# Sequential mutations in a 64-residue minibinder for Mediator subunit 31

The target is Mediator of RNA polymerase II transcription subunit 31 from Chlamydomonas; the sequence used may be a single domain of it.

Target sequence: MTPDVMDIDSNQRRRCGEMETGCSNHQRAVIELEFVQCLANPHYLNWLAQNRYFEDQAFCNYLAYLQYWRQPEYSKFIQYPHCLFFLELVQSSEFRKAVANNLVSDFIHTQQYNFWKNYAVNRANEAV

Starting binder sequence: MDFSGLSREEKRRMAEELLRRMKERGSASRDEKLEFFLLNVSLVKDGDRDFAQRMMDDFYAFFN

Modelled complex:
Amino acid sequence: MTPDVMDIDSNQRRRCGEMETGCSNHQRAVIELEFVQCLANPHYLNWLAQNRYFEDQAFCNYLAYLQYWRQPEYSKFIQYPHCLFFLELVQSSEFRKAVANNLVSDFIHTQQYNFWKNYAVNRANEAV
Amino acid sequence: MDFSGLSREEKRRMAEELLRRMKERGSASRDEKLEFFLLNVSLVKDGDRDFAQRMMDDFYAFFN
């Protein structure tokens, strides 16, 4: 997980506006998709909360903009299903406060680990 | 959302009922997801981690 999913490669220069408006919609969508899927990581959510990213209005505006990924025509590209759950809930200040707590972050992590561990076992059994 | 006046058993019942309603409808609103998540967080804080784990696993298995 990295904040650099939003890599601010200044080599694209003063063409930042072009990167946002002049990048192809495909290129922008790929970058956005990568970031949205990082939200599946509870430690990343915890880090964002503890480093006060949810207090940054521009960051919160970006999260609001990204909500369009929850629409069916965009959500079909999501490979980490937990990210849409967190993308939706991250709009709530109560959720933002909750994930700042390491106990909550650890609970989400353990729940996801057990879910995926059991998924692999269940897939093996079903492949009979 | 404030669950401080509720017993562990009351919170368990609320979580089960909320999950049942979401499953029966086949959808969940943001407020329902938030309440469900925070209820389970409150149960974890009460030491009821195994129950909260099962609730969240059931939610994800049904909706994913």

The structures and the outcomes below are all computed, coming from a model's own estimate of how well each binder engages the target; nothing here is measured.

## 1. Trial 1: F37N and V44T

The starting sequence serves as the first working design. Both mutations fall on binder helix 2. F37 lies among the target's F85, L89, F95, V104 and I108, while V44 touches the target's L103 and F107. Together the mutations bring a large predicted loss, and the working design stays as it was. The model does not settle on a placement for the double mutant, so no new contacts can be read. A plausible reason is that both replacements put polar groups where the target surface is largely nonpolar.

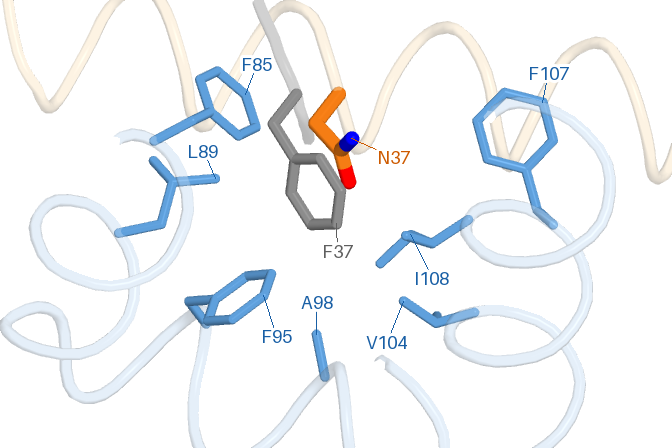
Close-up of F37N, with the old side chain in gray, the new one in orange and target residues, among them F85, L89, F95, V104 and I108, in blue. Throughout, dashed lines are the polar contacts of just the one model drawn; only those that persist from model to model count as bonds in the text.

## 2. Trial 2: F37H and L38M

F37 is mutated again, now to histidine, together with its helix 2 neighbor L38, which rests against the target's E94. The pair is predicted to bind far more weakly than the working design, which is kept. H37 retains only F95 and I108 of the five target residues F37 touched, and M38 meets A98 instead of E94. Elsewhere, binder V44 loses L103 and M56 loses F85. Histidine is more polar than phenylalanine and probably fills this greasy site less well, though the share owed to L38M is unknown.

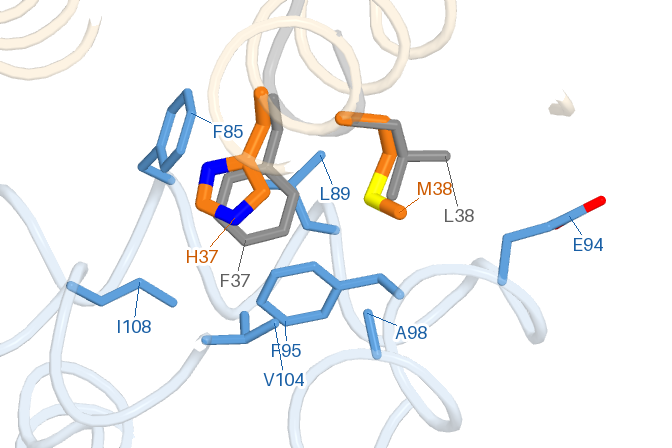
Close-up of F37H and L38M beside the target's F85, L89, E94, F95, A98, V104 and I108.

## 3. Trial 3: S29W, L34F and M56F

S29, in the loop before helix 2, makes only slight contact with the target's E88. L34, on helix 2, touches S92 and F95; M56, on helix 3, touches F85, F107 and Q111. The triple mutant scores level with the working design, which is not replaced. The binder shifts on the target: W29 now meets V128, F34 meets F85, E88 and L89, and F56 keeps F107 and Q111. The M1 backbone H-bond to E94 is lost, and binder R30 comes near the target's R70, a like charge. New aromatic contacts may simply offset these losses.

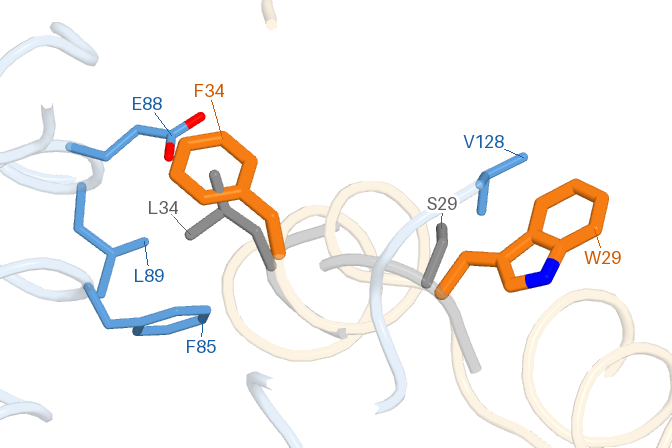
Close-up of L34F and S29W, with the old binder laid onto the new pose, near the target's F85, E88, L89 and V128.

## 4. Trial 4: F37Y, K45F and Q53F

Here F37 becomes tyrosine. K45, near the end of helix 2, has only marginal contact with the target's N101 and L103, and Q53, on helix 3, lies against Q111 and N114. The combination scores far below the working design, which carries on unchanged. No reliable placement emerges, so the new contacts are unknown. Tyrosine keeps the aromatic ring but adds a hydroxyl, which may be unwelcome among the nonpolar residues around position 37; the two added phenylalanines could equally be at fault.

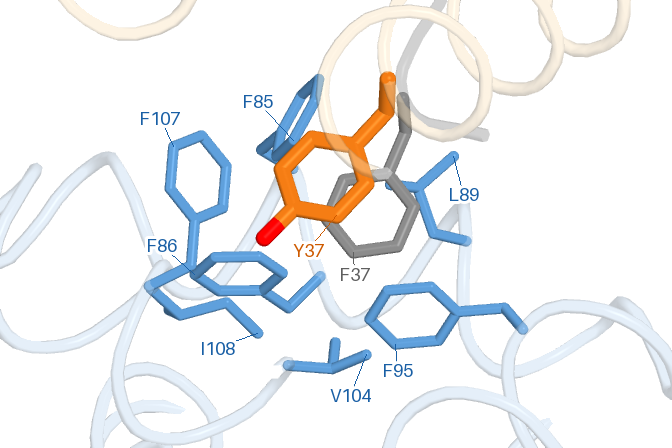
Close-up of F37Y near the target's F85, F86, L89, F95, V104, F107 and I108.

## 5. Trial 5: L38Y, R49Y and D57E

L38 touches the target's E94. On helix 3, R49 lies against F107, and the D57 side chain forms an H-bond to Q111. A large predicted loss follows, and none of the three mutations is carried forward. The model again fails to commit to a pose. The contacts therefore cannot explain the result, nor say which mutation matters most.

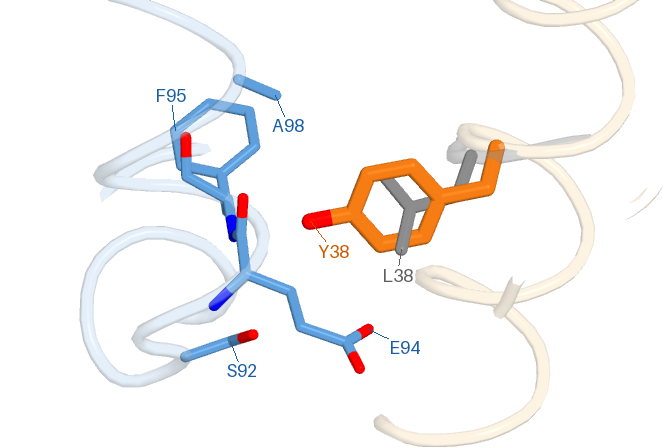
Close-up of L38Y near the target's S92, E94, F95 and A98.

## 6. Trial 6: L34A and L38I

Both leucines sit on helix 2, L34 against the target's S92 and F95, L38 against E94. The double mutant is predicted to bind much more weakly, so the working design remains. A34 has only faint contact with L89 and S92, I38 moves to A98, and F37 loses its contact with F85. Alanine is probably too small to cover the surface that leucine covers at position 34, but L38I may contribute as well.

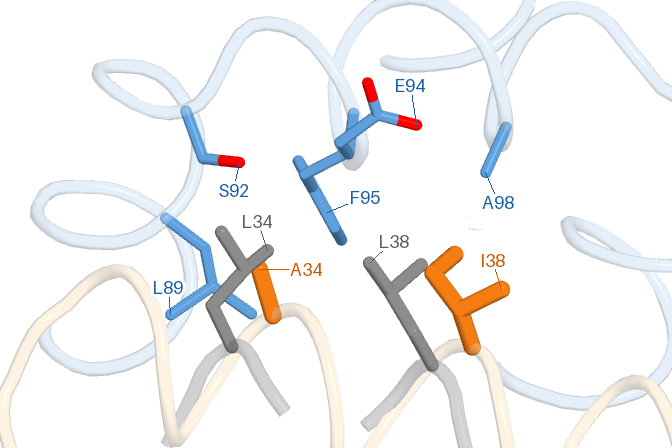
Close-up of L34A and L38I near the target's L89, S92, E94, F95 and A98.

## 7. Trial 7: M1N and V41D

M1, in the N-terminal loop, forms a backbone H-bond to the target's E94. V41, on helix 2, touches V104. With both mutated, the design falls far below the working one in predicted binding and is set aside. N1 still H-bonds to E94, and D41 now lies against F107. Binder L34 loses S92, and V44 loses L103. The likeliest reason is the negative charge that V41D places against a nonpolar part of the target.

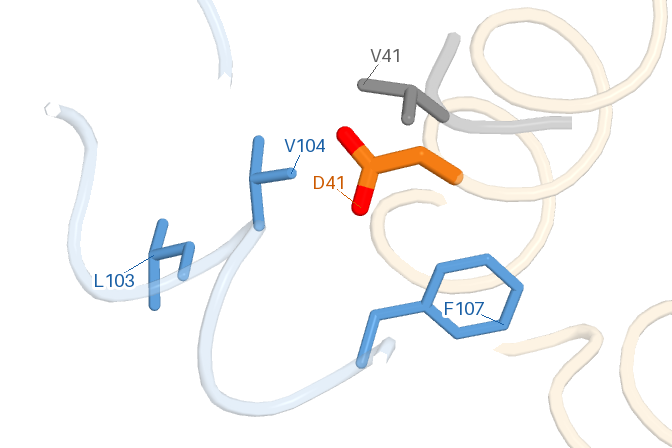
Close-up of V41D near the target's L103, V104 and F107.

## 8. Trial 8: Y60F and A61M

These neighbors lie toward the end of helix 3. Y60 touches the target's H82, F85, Q111 and F115, while A61 only grazes F115. The pair gives a predicted gain and becomes the new working design. F60 gives up Q111 but adds P81, and M61 reaches F115, N122 and R123, with a backbone H-bond to R123. N64 also gains a backbone H-bond to R123. Methionine's longer nonpolar side chain probably covers target surface that alanine cannot reach, though the effect of Y60F is not separated from it.

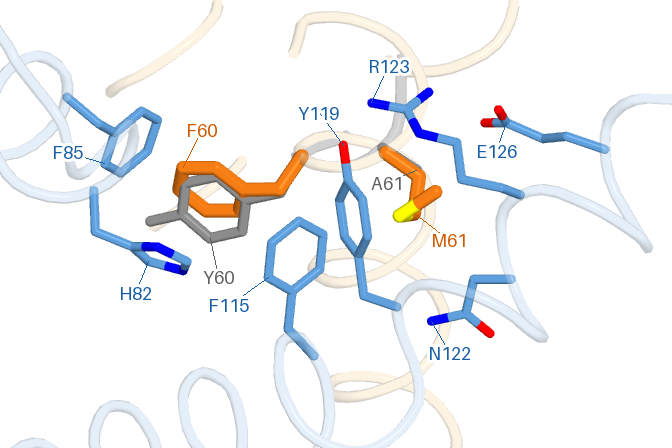
Close-up of Y60F and A61M near the target's H82, F85, F115, Y119, N122, R123 and E126.

## 9. Trial 9: R49L, Q53K and F59L

All three positions are on helix 3. In the new working design R49 H-bonds to the target's T110, Q53 touches Q111 and N114, and F59 touches F85. Predicted binding is essentially unchanged, and the working design stands. L49 rests on F107, K53 lies against F107 and T110, and L59 keeps F85. An H-bond lost at position 49 seems to be balanced by nonpolar contact.

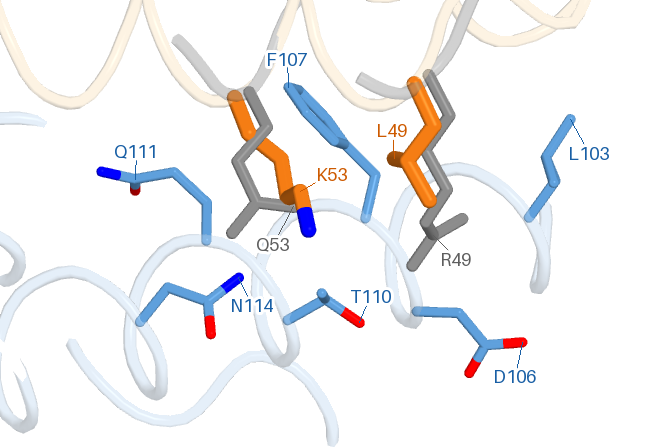
Close-up of Q53K and R49L near the target's L103, D106, F107, T110, Q111 and N114.

## 10. Trial 10: M56N and F60R

M56 touches the target's F85, F107 and Q111; F60 sits among P81, H82, F85 and F115. Replacing both costs a great deal of predicted binding, and the working design is retained. N56 loses F85 but H-bonds to Q111, while R60 H-bonds to H82 and keeps F115, without P81 or F85. Each mutation trades nonpolar contact with F85 for polar contact, a poor exchange if this region mainly rewards greasy side chains.

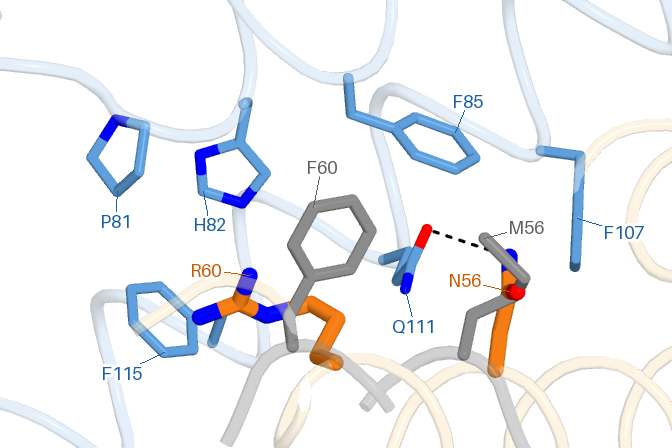
Close-up of F60R and M56N near the target's P81, H82, F85, F107, Q111 and F115.

## 11. Trial 11: R49M, Q53R and F62V

R49 H-bonds to the target's T110 and Q53 touches Q111 and N114, while F62, also on helix 3, has no steady contact with the target. The triple mutant is predicted to bind about as well as the working design, which is kept. M49 turns to F107, R53 holds the same two residues as Q53, and V62 remains without a steady partner. The backbone H-bonds from M61 and N64 to R123 disappear, and F37 gains V104. These small exchanges appear to cancel.

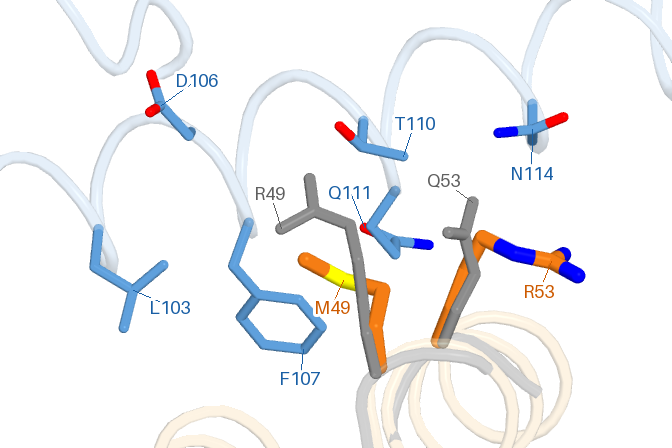
Close-up of Q53R and R49M near the target's L103, D106, F107, T110, Q111 and N114.

## 12. Trial 12: R30M and R49S

R30, at the start of helix 2, lies along the target's E88, and R49 H-bonds to T110. The two mutations leave the predicted binding where it was, and they are not adopted. M30 touches E88, Q91 and S92, whereas S49 has no steady contact. Binder Q53 turns toward F107, its side chain H-bonding to that residue's backbone. Broader contact from M30 may make up for what the short serine gives away.

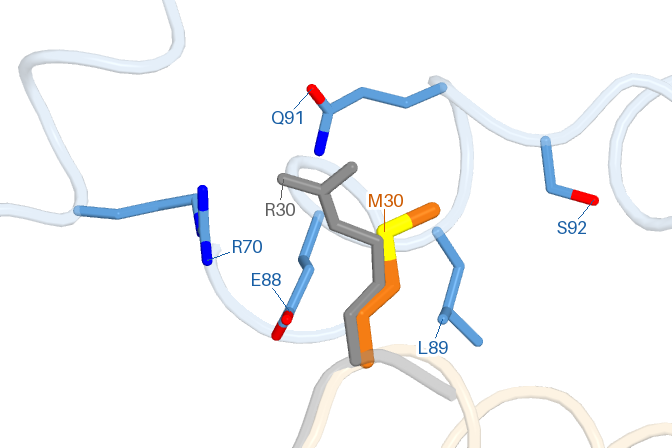
Close-up of R30M near the target's R70, E88, L89, Q91 and S92.

## 13. Trial 13: M1L, A52L and F60M

M1 contacts the target's E94 and forms a backbone H-bond to it; A52, on helix 3, touches F107; F60 touches P81, H82, F85 and F115. This set scores far below the working design, which goes forward as before. L1 has no steady contact, L52 stays on F107, and M60 keeps all of F60's partners but P81. The loss of the contacts at E94 may weigh most, but the three changes cannot be told apart.

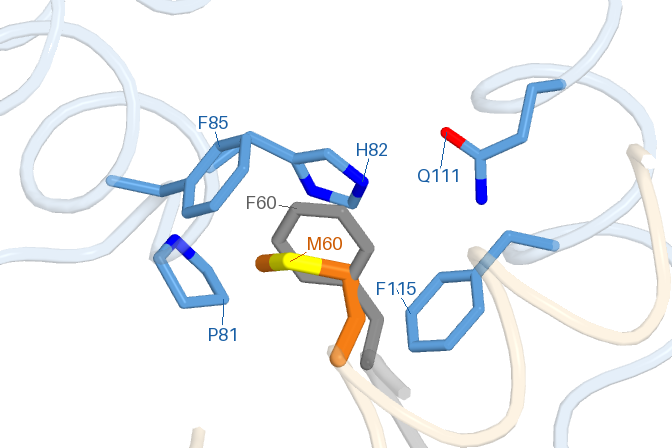
Close-up of F60M near the target's P81, H82, F85, Q111 and F115.

## 14. Trial 14: Q53V, D57N and F59Y

On helix 3, Q53 touches the target's Q111 and N114, the D57 side chain H-bonds to Q111, and F59 lies against F85. The triple mutant is predicted to bind more tightly and replaces the working design. V53 adds F107 to its partners, N57 keeps the H-bond while also touching Q111 and F115, and Y59 stays on F85. R30 gains a side-chain H-bond to the backbone of Q91. One likely factor is that valine offers F107 a nonpolar surface, but no single mutation can be credited.

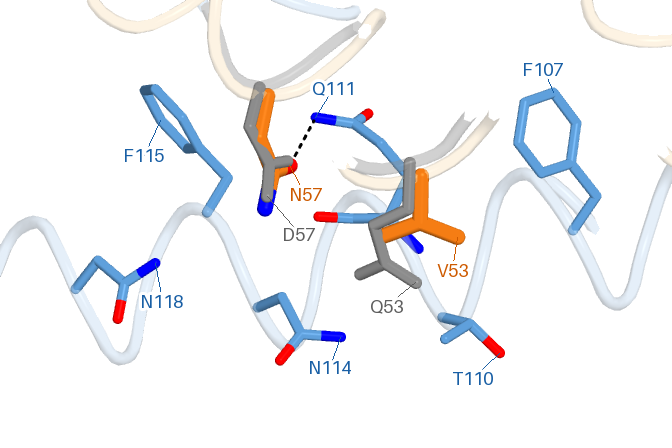
Close-up of Q53V and D57N near the target's F107, T110, Q111, N114, F115 and N118.

## 15. Trial 15: R30L, R49Y and F60L

The R30 side chain now touches the target's E88 and Q91 and H-bonds to the backbone of Q91. R49 H-bonds to T110 and to the backbone of D106, and F60 touches H82, F85, Q111 and F115. The outcome is a predicted loss, and the working design holds. L30 meets E88 and L89, Y49 keeps both H-bonds while adding F107 and T110, and L60 loses only Q111. Leucine cannot replace the side-chain H-bond of R30, which may account for part of the drop.

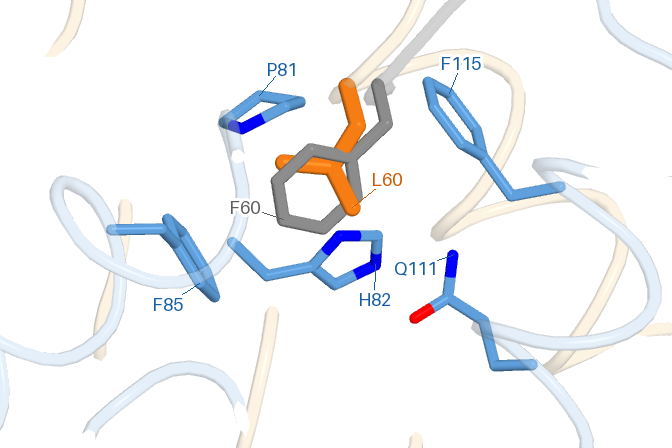
Close-up of F60L near the target's P81, H82, F85, Q111 and F115.

## 16. Trial 16: R49Y and Y59A

R49Y returns with a different partner, Y59A, which replaces a side chain that touches the target's F85. The pair is predicted to bind more weakly than the working design, which is kept. Y49 again preserves the H-bonds of R49 and touches F107 and T110. A59 has no steady contact, although binder F63 moves onto F85, and R30 loses Q91. The small alanine probably leaves F85 less well covered.

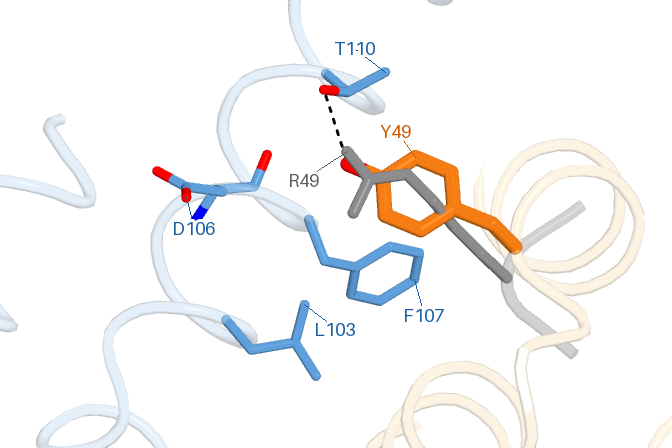
Close-up of R49Y near the target's L103, D106, F107 and T110.

## 17. Trial 17: N40I, Y59P and F60I

N40, on helix 2, touches the target's F107. Y59 lies against F85, and F60 against H82, F85, Q111 and F115. The triple mutant scores below the working design and is dropped. I40 stays on F107, but P59 and I60 have no steady contact; M61 reaches F85 and F62 reaches H82 instead. Proline tends to disrupt helices, which may explain why the aromatic contacts on this stretch are lost.

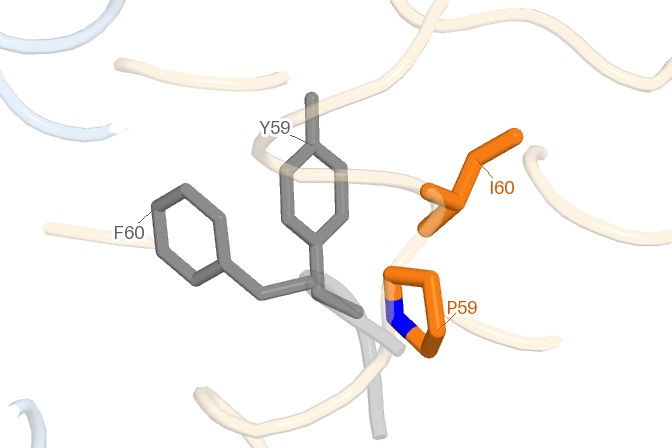
Close-up of F60I and Y59P, with the old binder laid onto the new pose; no target residue is close enough to be drawn.

## 18. Trial 18: V41W and Y59N

V41 touches the target's V104 and F107, and Y59 touches F85. Mutating both produces a large predicted loss, so the working design is left unchanged. W41 keeps V104 and F107 and adds L103, while N59 has no steady contact. L34 loses S92, and N40 loses F107. Tryptophan may be too bulky here, gaining its own contacts at its neighbors' expense, though Y59N could also be responsible.

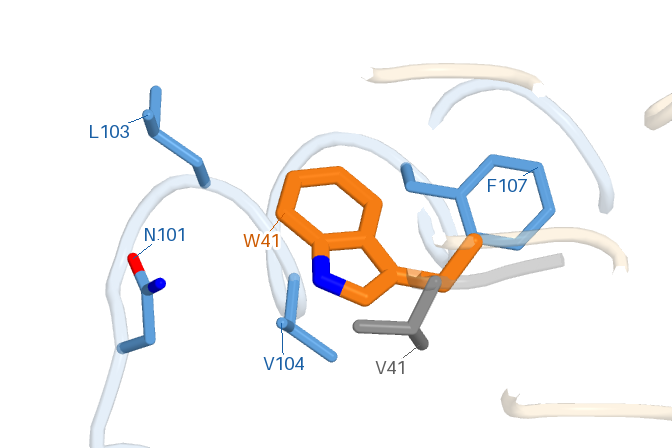
Close-up of V41W near the target's N101, L103, V104 and F107.

## Final design and lessons

The best design overall is the one from trial 14. It carries Y60F, A61M, Q53V, D57N and F59Y, and its predicted gain over the starting design is large.

Final binder sequence: MDFSGLSREEKRRMAEELLRRMKERGSASRDEKLEFFLLNVSLVKDGDRDFAVRMMNDYFMFFN

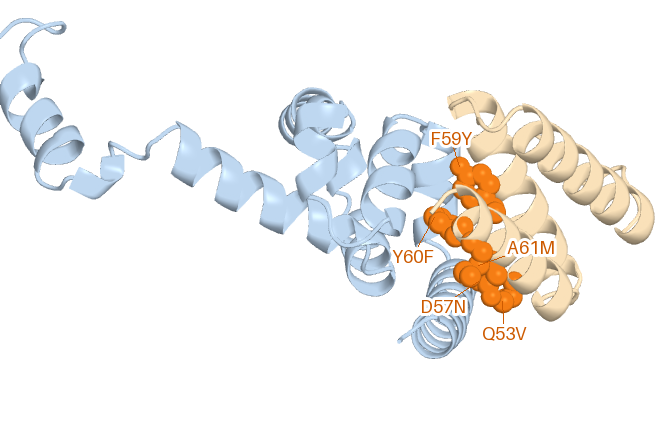
The whole final complex, with the target in pale blue, the binder in pale orange and the side chains that differ from the start as orange spheres.

This target presents a largely nonpolar surface, and the predictions favor covering it with nonpolar side chains from two binder helices. On helix 2, F37 is central: asparagine, histidine and tyrosine all accompany large losses, always alongside other mutations. Leucine is favored at 38, though its contacts do not show why. Position 34 appears to accept leucine or phenylalanine, while alanine appears in a losing pair. Valine is favored at 41, where neither aspartate nor tryptophan succeeds.

On helix 3, the predictions favor phenylalanine at 60; arginine, methionine, leucine and isoleucine all occur in losing combinations. Position 59 needs a side chain that reaches the target's F85, and 56 seems to want a nonpolar one. Methionine at 61, valine at 53 and asparagine at 57 arrive with gains, but none is tested alone. Position 49 is tolerant, with leucine, methionine and serine all appearing in neutral trials.

Polar contacts matter at the edges, where M1 meets E94, K33 forms a salt bridge with E88, and R30 reaches Q91. What the predictions advise against is polar or charged groups in the greasy center, and side chains too small to cover it.